Target, a putative nicotinamide N-methyltransferase from ticks (Ixodoidea): MLKSPETHITNGASREGFREFEDSHNSAPEAYAYDSLEEYESYFSKVVVSNSEEARGSSSEVRLCTRALVSGSQPLRTVGGALGLDLGCGPMVQFPLLLTSNVECMVLAHYFDQTKTIIQGWLKDDQDNVLNLNDMLASAATLADKPGNALKEQLKSCVADVVSCDLLNREKGHFLPEKYDQNDTFDVVVTSLLLEAVIPDLDTYTKVIKRIQGLLKRRGHLLMNGVLGMTHWDTKAGRFNCVTLTKESLEKVLRDCGFLDLEWTIVDREYFHSVSDYAKSFLLLARKP

Starting design, a 93-residue minibinder: MERVKVKDPNDQDVQDLMDEVYDHAENGEFDEAMDKLYELLDFSFDNDLSEETIEDVGAVMFQLLGYFFKQGQLEKAAAIMLFINFFYFYFFQ

Folding the sequences together gives this model.
Amino acid sequence: MLKSPETHITNGASREGFREFEDSHNSAPEAYAYDSLEEYESYFSKVVVSNSEEARGSSSEVRLCTRALVSGSQPLRTVGGALGLDLGCGPMVQFPLLLTSNVECMVLAHYFDQTKTIIQGWLKDDQDNVLNLNDMLASAATLADKPGNALKEQLKSCVADVVSCDLLNREKGHFLPEKYDQNDTFDVVVTSLLLEAVIPDLDTYTKVIKRIQGLLKRRGHLLMNGVLGMTHWDTKAGRFNCVTLTKESLEKVLRDCGFLDLEWTIVDREYFHSVSDYAKSFLLLARKP
Amino acid sequence: MERVKVKDPNDQDVQDLMDEVYDHAENGEFDEAMDKLYELLDFSFDNDLSEETIEDVGAVMFQLLGYFFKQGQLEKAAAIMLFINFFYFYFFQ
């Protein structure tokens, strides 16, 4: 039995300065399915990597693709095209770094202005960056099996723009600059820990997913990394309420919005003391017909 | 692995926790390394560490991500990637 640390439903309610993005009505999370190891192995056997001839070596293509999917270091090699969109929340560009071989150009859209500024400065090699992202680059380089400077230069040549992303633009329903907020534009959209973290309820979540589906070209893909069972997450400035996703509710949203061929990897949360109450993490690939 | 050193002299207490994480990881004690990493993260959330120290803790997580990937500890590497996201969301909003 894994050691379960003593969780404290603390009475930290005296902490002022909470910053709320949304007034959420999400209630308590429910039961979770977490047969993740068997799903993991089943997913391994279904991965097809048709464009990975450079990775042939002594390792099987399936084994390499499996490592990438499990770690999030290499999305499915059949995913890509001329234009990708990254919808980001934190100051991380690991998925963009790992997708540079899959797209000709990429737009990085970030929800928080501070993270946008950090990423812009790092891409310009600004030595006054608030946050040093070189360790992130080194880890991505390890996962991609490339020299870090080569990987960064590849990303710099691939990134067409770094823009703001306002998923909750309530006046006009546009969450990207008009230039990019066009139907059938992107071959791939990748998002990591953004949607469930900032969207307050399932109805709004569904509308955002529907818009993402509209942004994708036919046969394009949505690659999503996120969490299940989360009701909140904390920042230094305060607690955010979240839409609570289950595998079942998220699948229904995706299918109702017109996505097909849903491919899941789900990992149980083993360590509890964090700034969030999520139960599982996931990587999900979905296709627009 | 080139170990991160805590740069802020006011936050040197963090160094012991970081060193324990490295010790476990390098000895192949991967579950223990994850448990200690979690303790390091909780300490960082519960204490008023400088931004420089928070960046040093982040660097440890990135190193472990790459190290666990190379050691075939893929589920732990995926967990560390998620830890990194929550850690940076917490401190750099």

The site is largely hydrophobic, with polar and charged residues along its edges. Binder helix 4 lies across target M92, L193, V227, W233 and Y278, and its far end forms a backbone hydrogen bond with target K236. Binder helix 3 covers target L131 and the helix running from D135 to L143, while binder helix 2 meets the target loop from Y271 to V275.

All structures and binding outcomes here are computed predictions, not measurements.

## Step 1: M81I

When M81I is introduced into the starting design, predicted binding is essentially unchanged. Binder M81, in helix 4, only grazes target Q94, F95 and L143, and isoleucine just brushes target V70. Neither side chain appears to contribute much, and the starting design remains the running best.

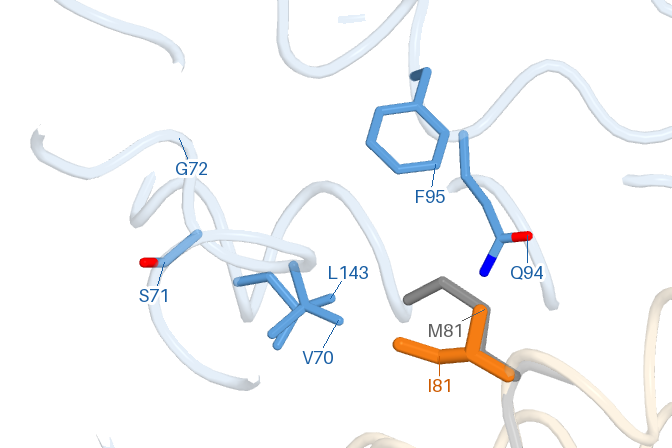
M81I near target V70, Q94, F95 and L143, with the old side chain in gray, the new one in orange and target residues in blue. Here and below, any dashes link polar atoms that lie close in one sampled model; only those that persist from model to model count as bonds in the text.

## Step 2: F62D

With F62D, modelled binding deteriorates versus the running best. Binder F62, in helix 3, rests against target M92, D135, M136 and S139, whereas the aspartate variant cannot be placed reliably. A likely cause is that it gives up hydrophobic packing and puts a negative charge beside target D135. The phenylalanine stays.

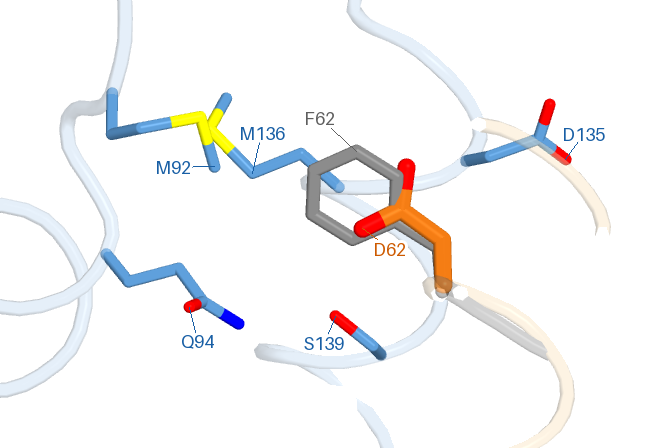
F62D laid onto the earlier design's pose, beside target M92, D135, M136 and S139.

## Step 3: L74R

L74R renders the binder no more or less sticky toward the target in the prediction. The leucine, in helix 4, has no consistent partner. In a shifted pose, arginine forms a salt bridge with target E41 but also approaches the positive target K46, and binder E75 leaves the like-charged target E270. The electrostatic gains and costs may cancel, and the substitution is not kept.

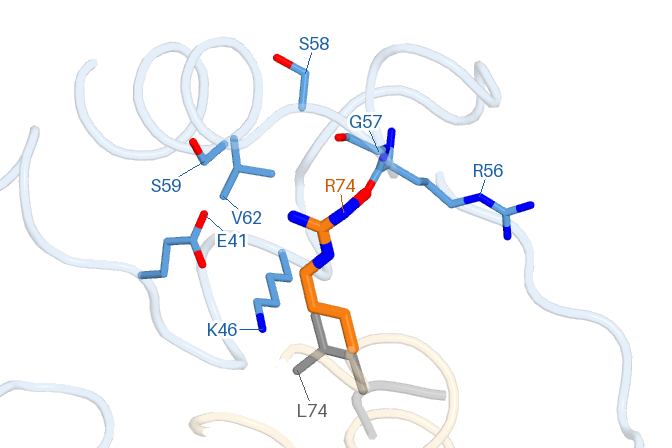
L74R with target E41, K46 and V62.

## Step 4: E55S

E55S on the binder leaves computed binding flat against the running best. The glutamate, in helix 3, leans on target L131; the shorter serine only skims target L131 and N132 as the pose moves. That packing seems to matter little, and the running best is unchanged.

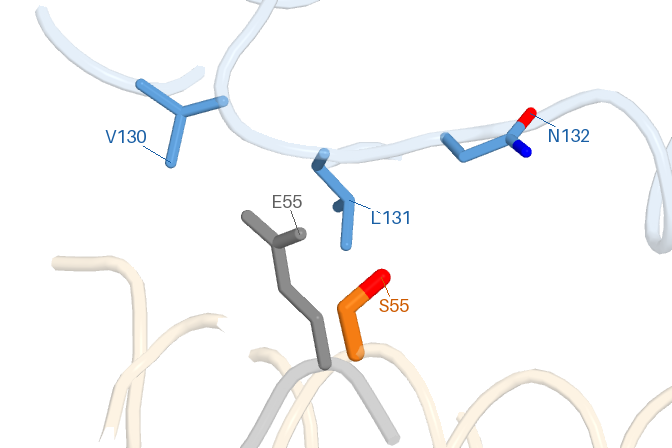
E55S beside target V130, L131 and N132.

## Step 5: F89M

When F89M is introduced into the running best, predicted binding improves. Binder F89, in helix 4, contacts target C89, G90, L193 and W233. Methionine retains target C89 and W233, the pose adjusts, and binder F86 parts from target V275. The reduced contacts do not explain the gain, though a flexible side chain may fit here more easily than a rigid ring. F89M is carried forward.

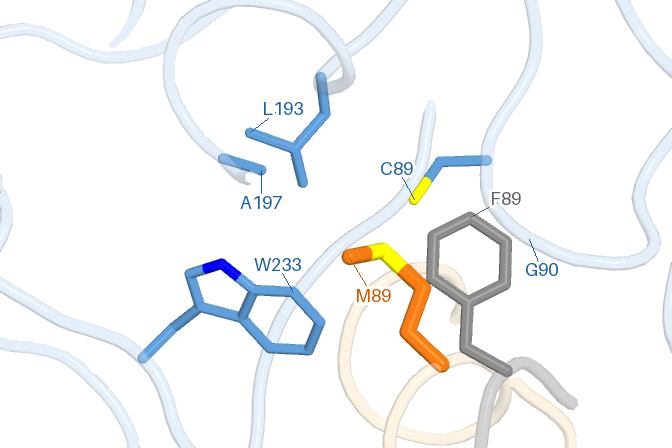
F89M among target C89, G90, L193 and W233.

## Step 6: F87D

With F87D, expected binding deteriorates sharply versus the running best. Binder F87 has no stable contact with the target, yet the variant yields no dependable pose, so lost contacts cannot account for the result. Aspartate is a poor helix former and may disturb helix 4 or its packing within the binder. The substitution is dropped.

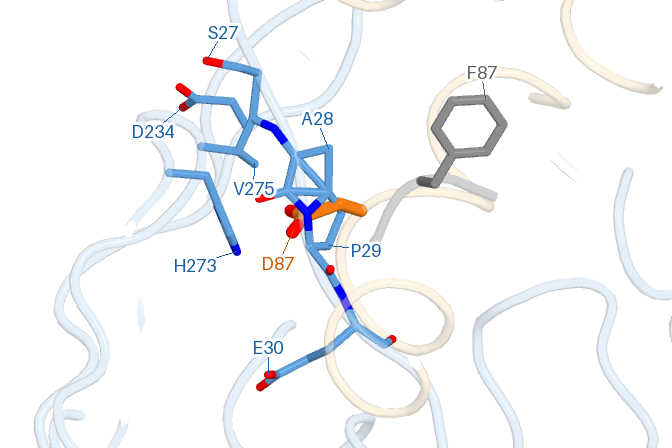
F87D laid onto the earlier design's pose, with target P29, E30, D234 and H273.

## Step 7: F69W

F69W makes the binder neither more nor less sticky in the model. In the running best, binder F69 in helix 3 only brushes target L143. Tryptophan settles against target V70 and L143, and in the shifted pose binder D42 hydrogen-bonds to the backbone of target S274 while binder M89 reaches target L193. The added contacts bring no clear benefit, so phenylalanine remains.

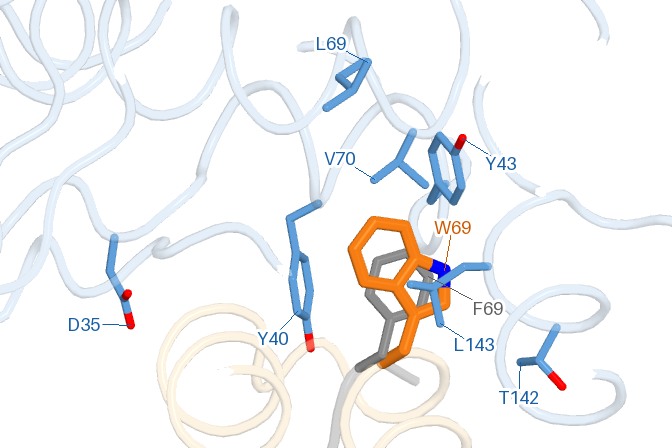
F69W near target V70, T142 and L143.

## Step 8: Y90R

Y90R on the binder brings predicted binding down from the running best. The tyrosine, late in helix 4, lies against target D234, T235 and K236. Arginine preserves the backbone hydrogen bond to target K236 but packs only against target T235. New contacts from binder N85 to target M92 and binder F86 to target V275 do not compensate. Reduced packing and a positive charge near target K236 are plausible causes, and the substitution is set aside.

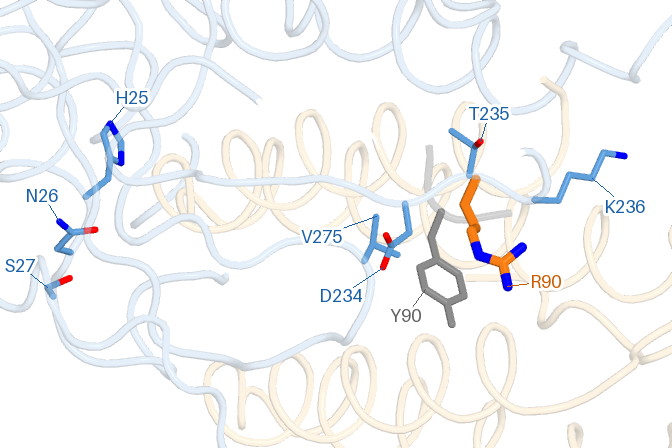
Y90R beside target D234, T235 and K236.

## Step 9: F45L

When F45L is introduced into the running best, modelled binding weakens. Both side chains touch target V275 from helix 2. The pose moves, bringing binder L74 onto target V62 and binder F86 onto target V275. These contacts offer no clear reason for the loss, although the larger ring may fill the space better. Binder F45 stays.

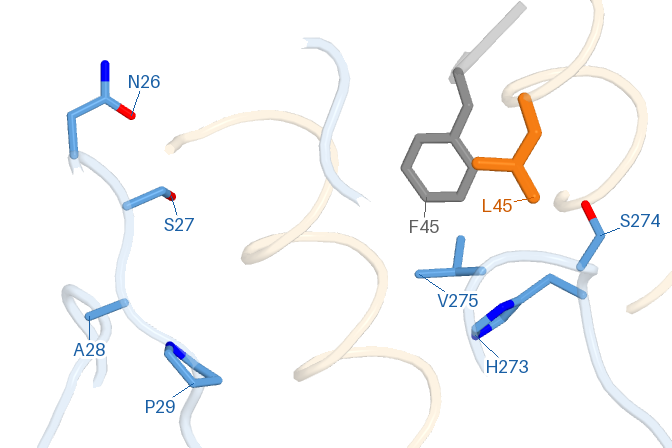
F45L with target H273, S274 and V275.

## Step 10: Y90M

With Y90M, computed binding holds steady versus the running best. Methionine moves to target V275, giving up the tyrosine's packing on target D234 to K236 and the backbone hydrogen bond. In the new pose, binder F45 takes over target D234 and T235 and makes a backbone hydrogen bond to target K236, while binder A59 and F62 lose target D135 and S139, respectively.

This exchange of partners, together with the lack of charge, may explain why methionine is tolerated better than arginine. The running best keeps its tyrosine.

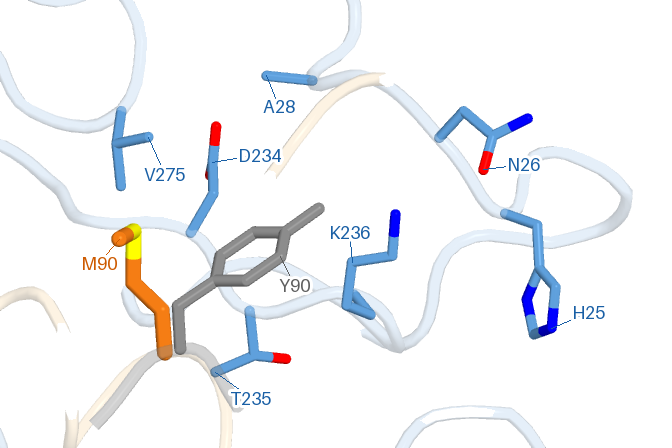
Y90M near target D234, T235, K236 and V275.

## Step 11: F86N

F86N is predicted to render the binder far less sticky toward the target. Binder F86, in helix 4, nests among target L193, M230, W233, S276 and Y278, and with asparagine no trustworthy pose emerges. A small polar amide probably cannot fill this mostly hydrophobic pocket. The phenylalanine is retained.

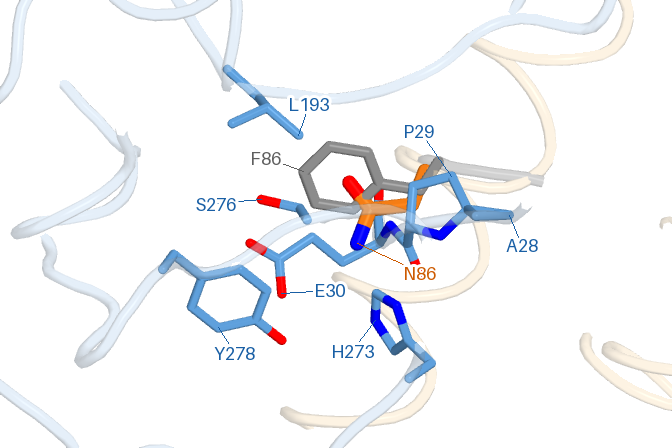
F86N laid onto the earlier design's pose, with target L193, S276 and Y278.

## Step 12: F83Q

F83Q on the binder sends expected binding far above the running best. The phenylalanine, in helix 4, contacts target Y271 and H273. Glutamine still lies against target Y271 and adds a hydrogen bond to target Y278. As the pose shifts, binder L41 and D42 close onto target Y271, with D42 also making a backbone hydrogen bond, while binder F86 loses target W233.

Glutamine seems to suit these tyrosines because it can both pack and hydrogen-bond, and its slimmer shape may let helix 2 approach. F83Q joins F89M in the running best.

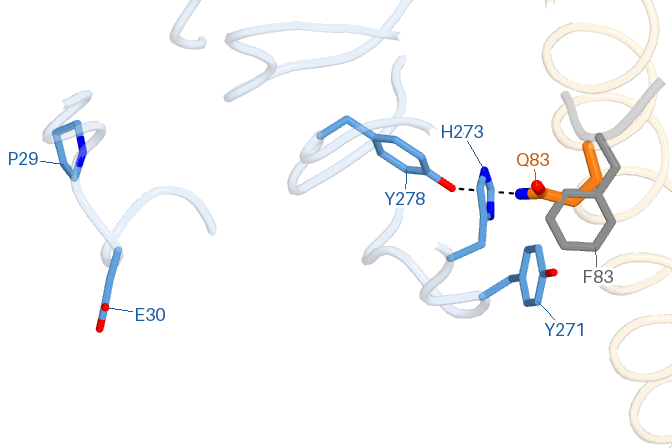
F83Q among target Y271, H273 and Y278.

## Step 13: F92V

When F92V is introduced into the running best, predicted binding is greatly weakened. Binder F92, at the end of helix 4, covers target L131. Valine makes no lasting contact, and the pose changes. It is probably too short to reach the leucine, and its branched shape is less favorable in a helix. The substitution is not kept.

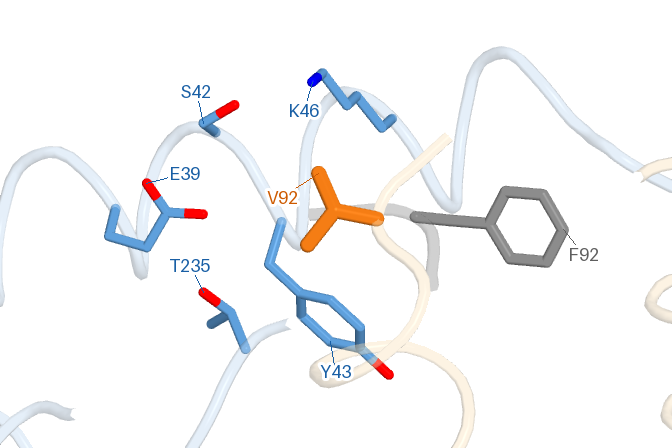
F92V with the old binder laid onto the new pose, near target E39, S42, Y43, K46 and T235.

## Step 14: F62K

With F62K, modelled binding deteriorates steeply versus the running best. Binder F62 now sits on target D135, M136 and S139, and the lysine variant has no reliable placement. Lysine could in principle pair with target D135, so repulsion alone cannot explain both this loss and that of F62D. The position may be too enclosed for a charge of either sign. Lysine is rejected.

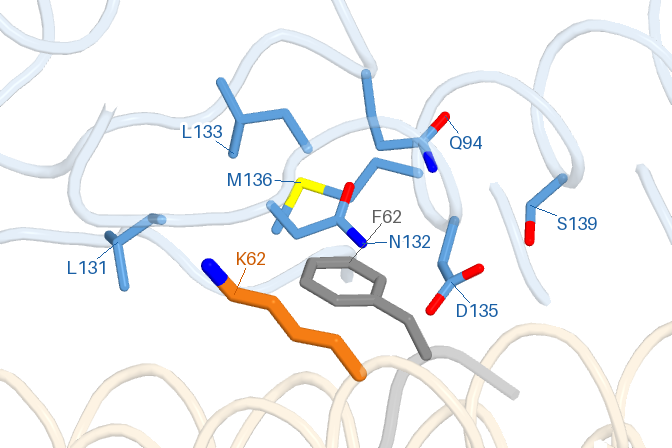
F62K beside target D135, M136 and S139.

## Step 15: F62N

F62N renders the binder much stickier toward the target in the prediction. Asparagine keeps the ring's contacts with target D135, M136 and S139 and adds a hydrogen bond to that serine. In the adjusted pose, binder F45 meets target Y271, and hydrogen bonds form from binder D46 to target H273 and from binder N85 to target Q94.

A neutral amide plausibly satisfies this partly polar patch without the cost of burying a charge, and the contacts gained elsewhere may contribute. F62N is carried forward.

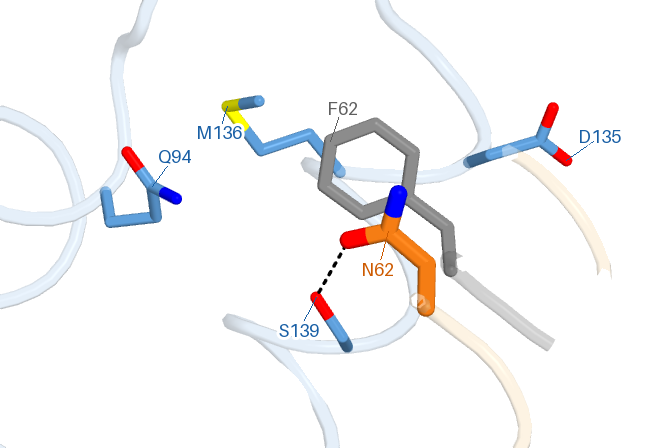
F62N with target Q94, D135, M136 and S139.

## The resulting design

The best design overall combines F62N, F83Q and F89M. Its interface is modelled with confidence, and it is predicted to bind far better than the start.

Final sequence: MERVKVKDPNDQDVQDLMDEVYDHAENGEFDEAMDKLYELLDFSFDNDLSEETIEDVGAVMNQLLGYFFKQGQLEKAAAIMLQINFFYMYFFQ

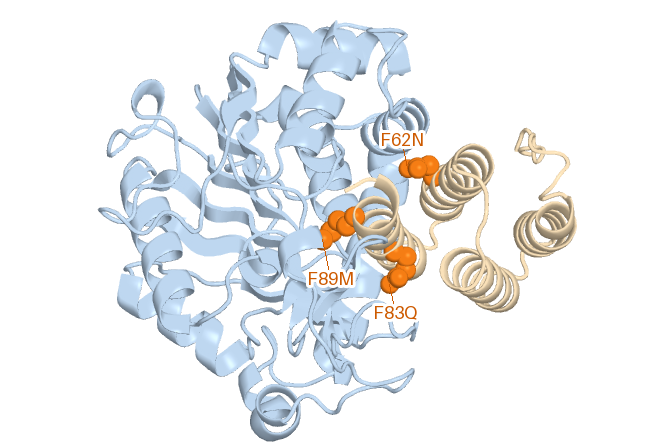
The whole final complex, with the target in pale blue, the binder in pale orange and the side chains that differ from the start as orange spheres.

## What this target wants

The predictions favor a hydrophobic anchor on binder helix 4: F86 in the pocket around target L193, M230 and Y278, F92 on target L131, and methionine over phenylalanine at binder 89, against target C89 and W233. They also prefer phenylalanine to leucine at binder 45, beside target V275. Binder 90 accepts tyrosine or methionine.

Where the target offers a hydroxyl group, the predictions favor neutral amides at two binder positions: Q83 toward target Y278, and N62 toward target S139. The substitutions tried at binder 55, 69, 74 and 81 make little predicted difference, even when they add contacts.

On the binder, the predictions argue against either charge at 62, arginine at 90, a small polar residue at 86 and a short side chain at 92. They also disfavor aspartate at 87, even though the phenylalanine there has no consistent contact with the target.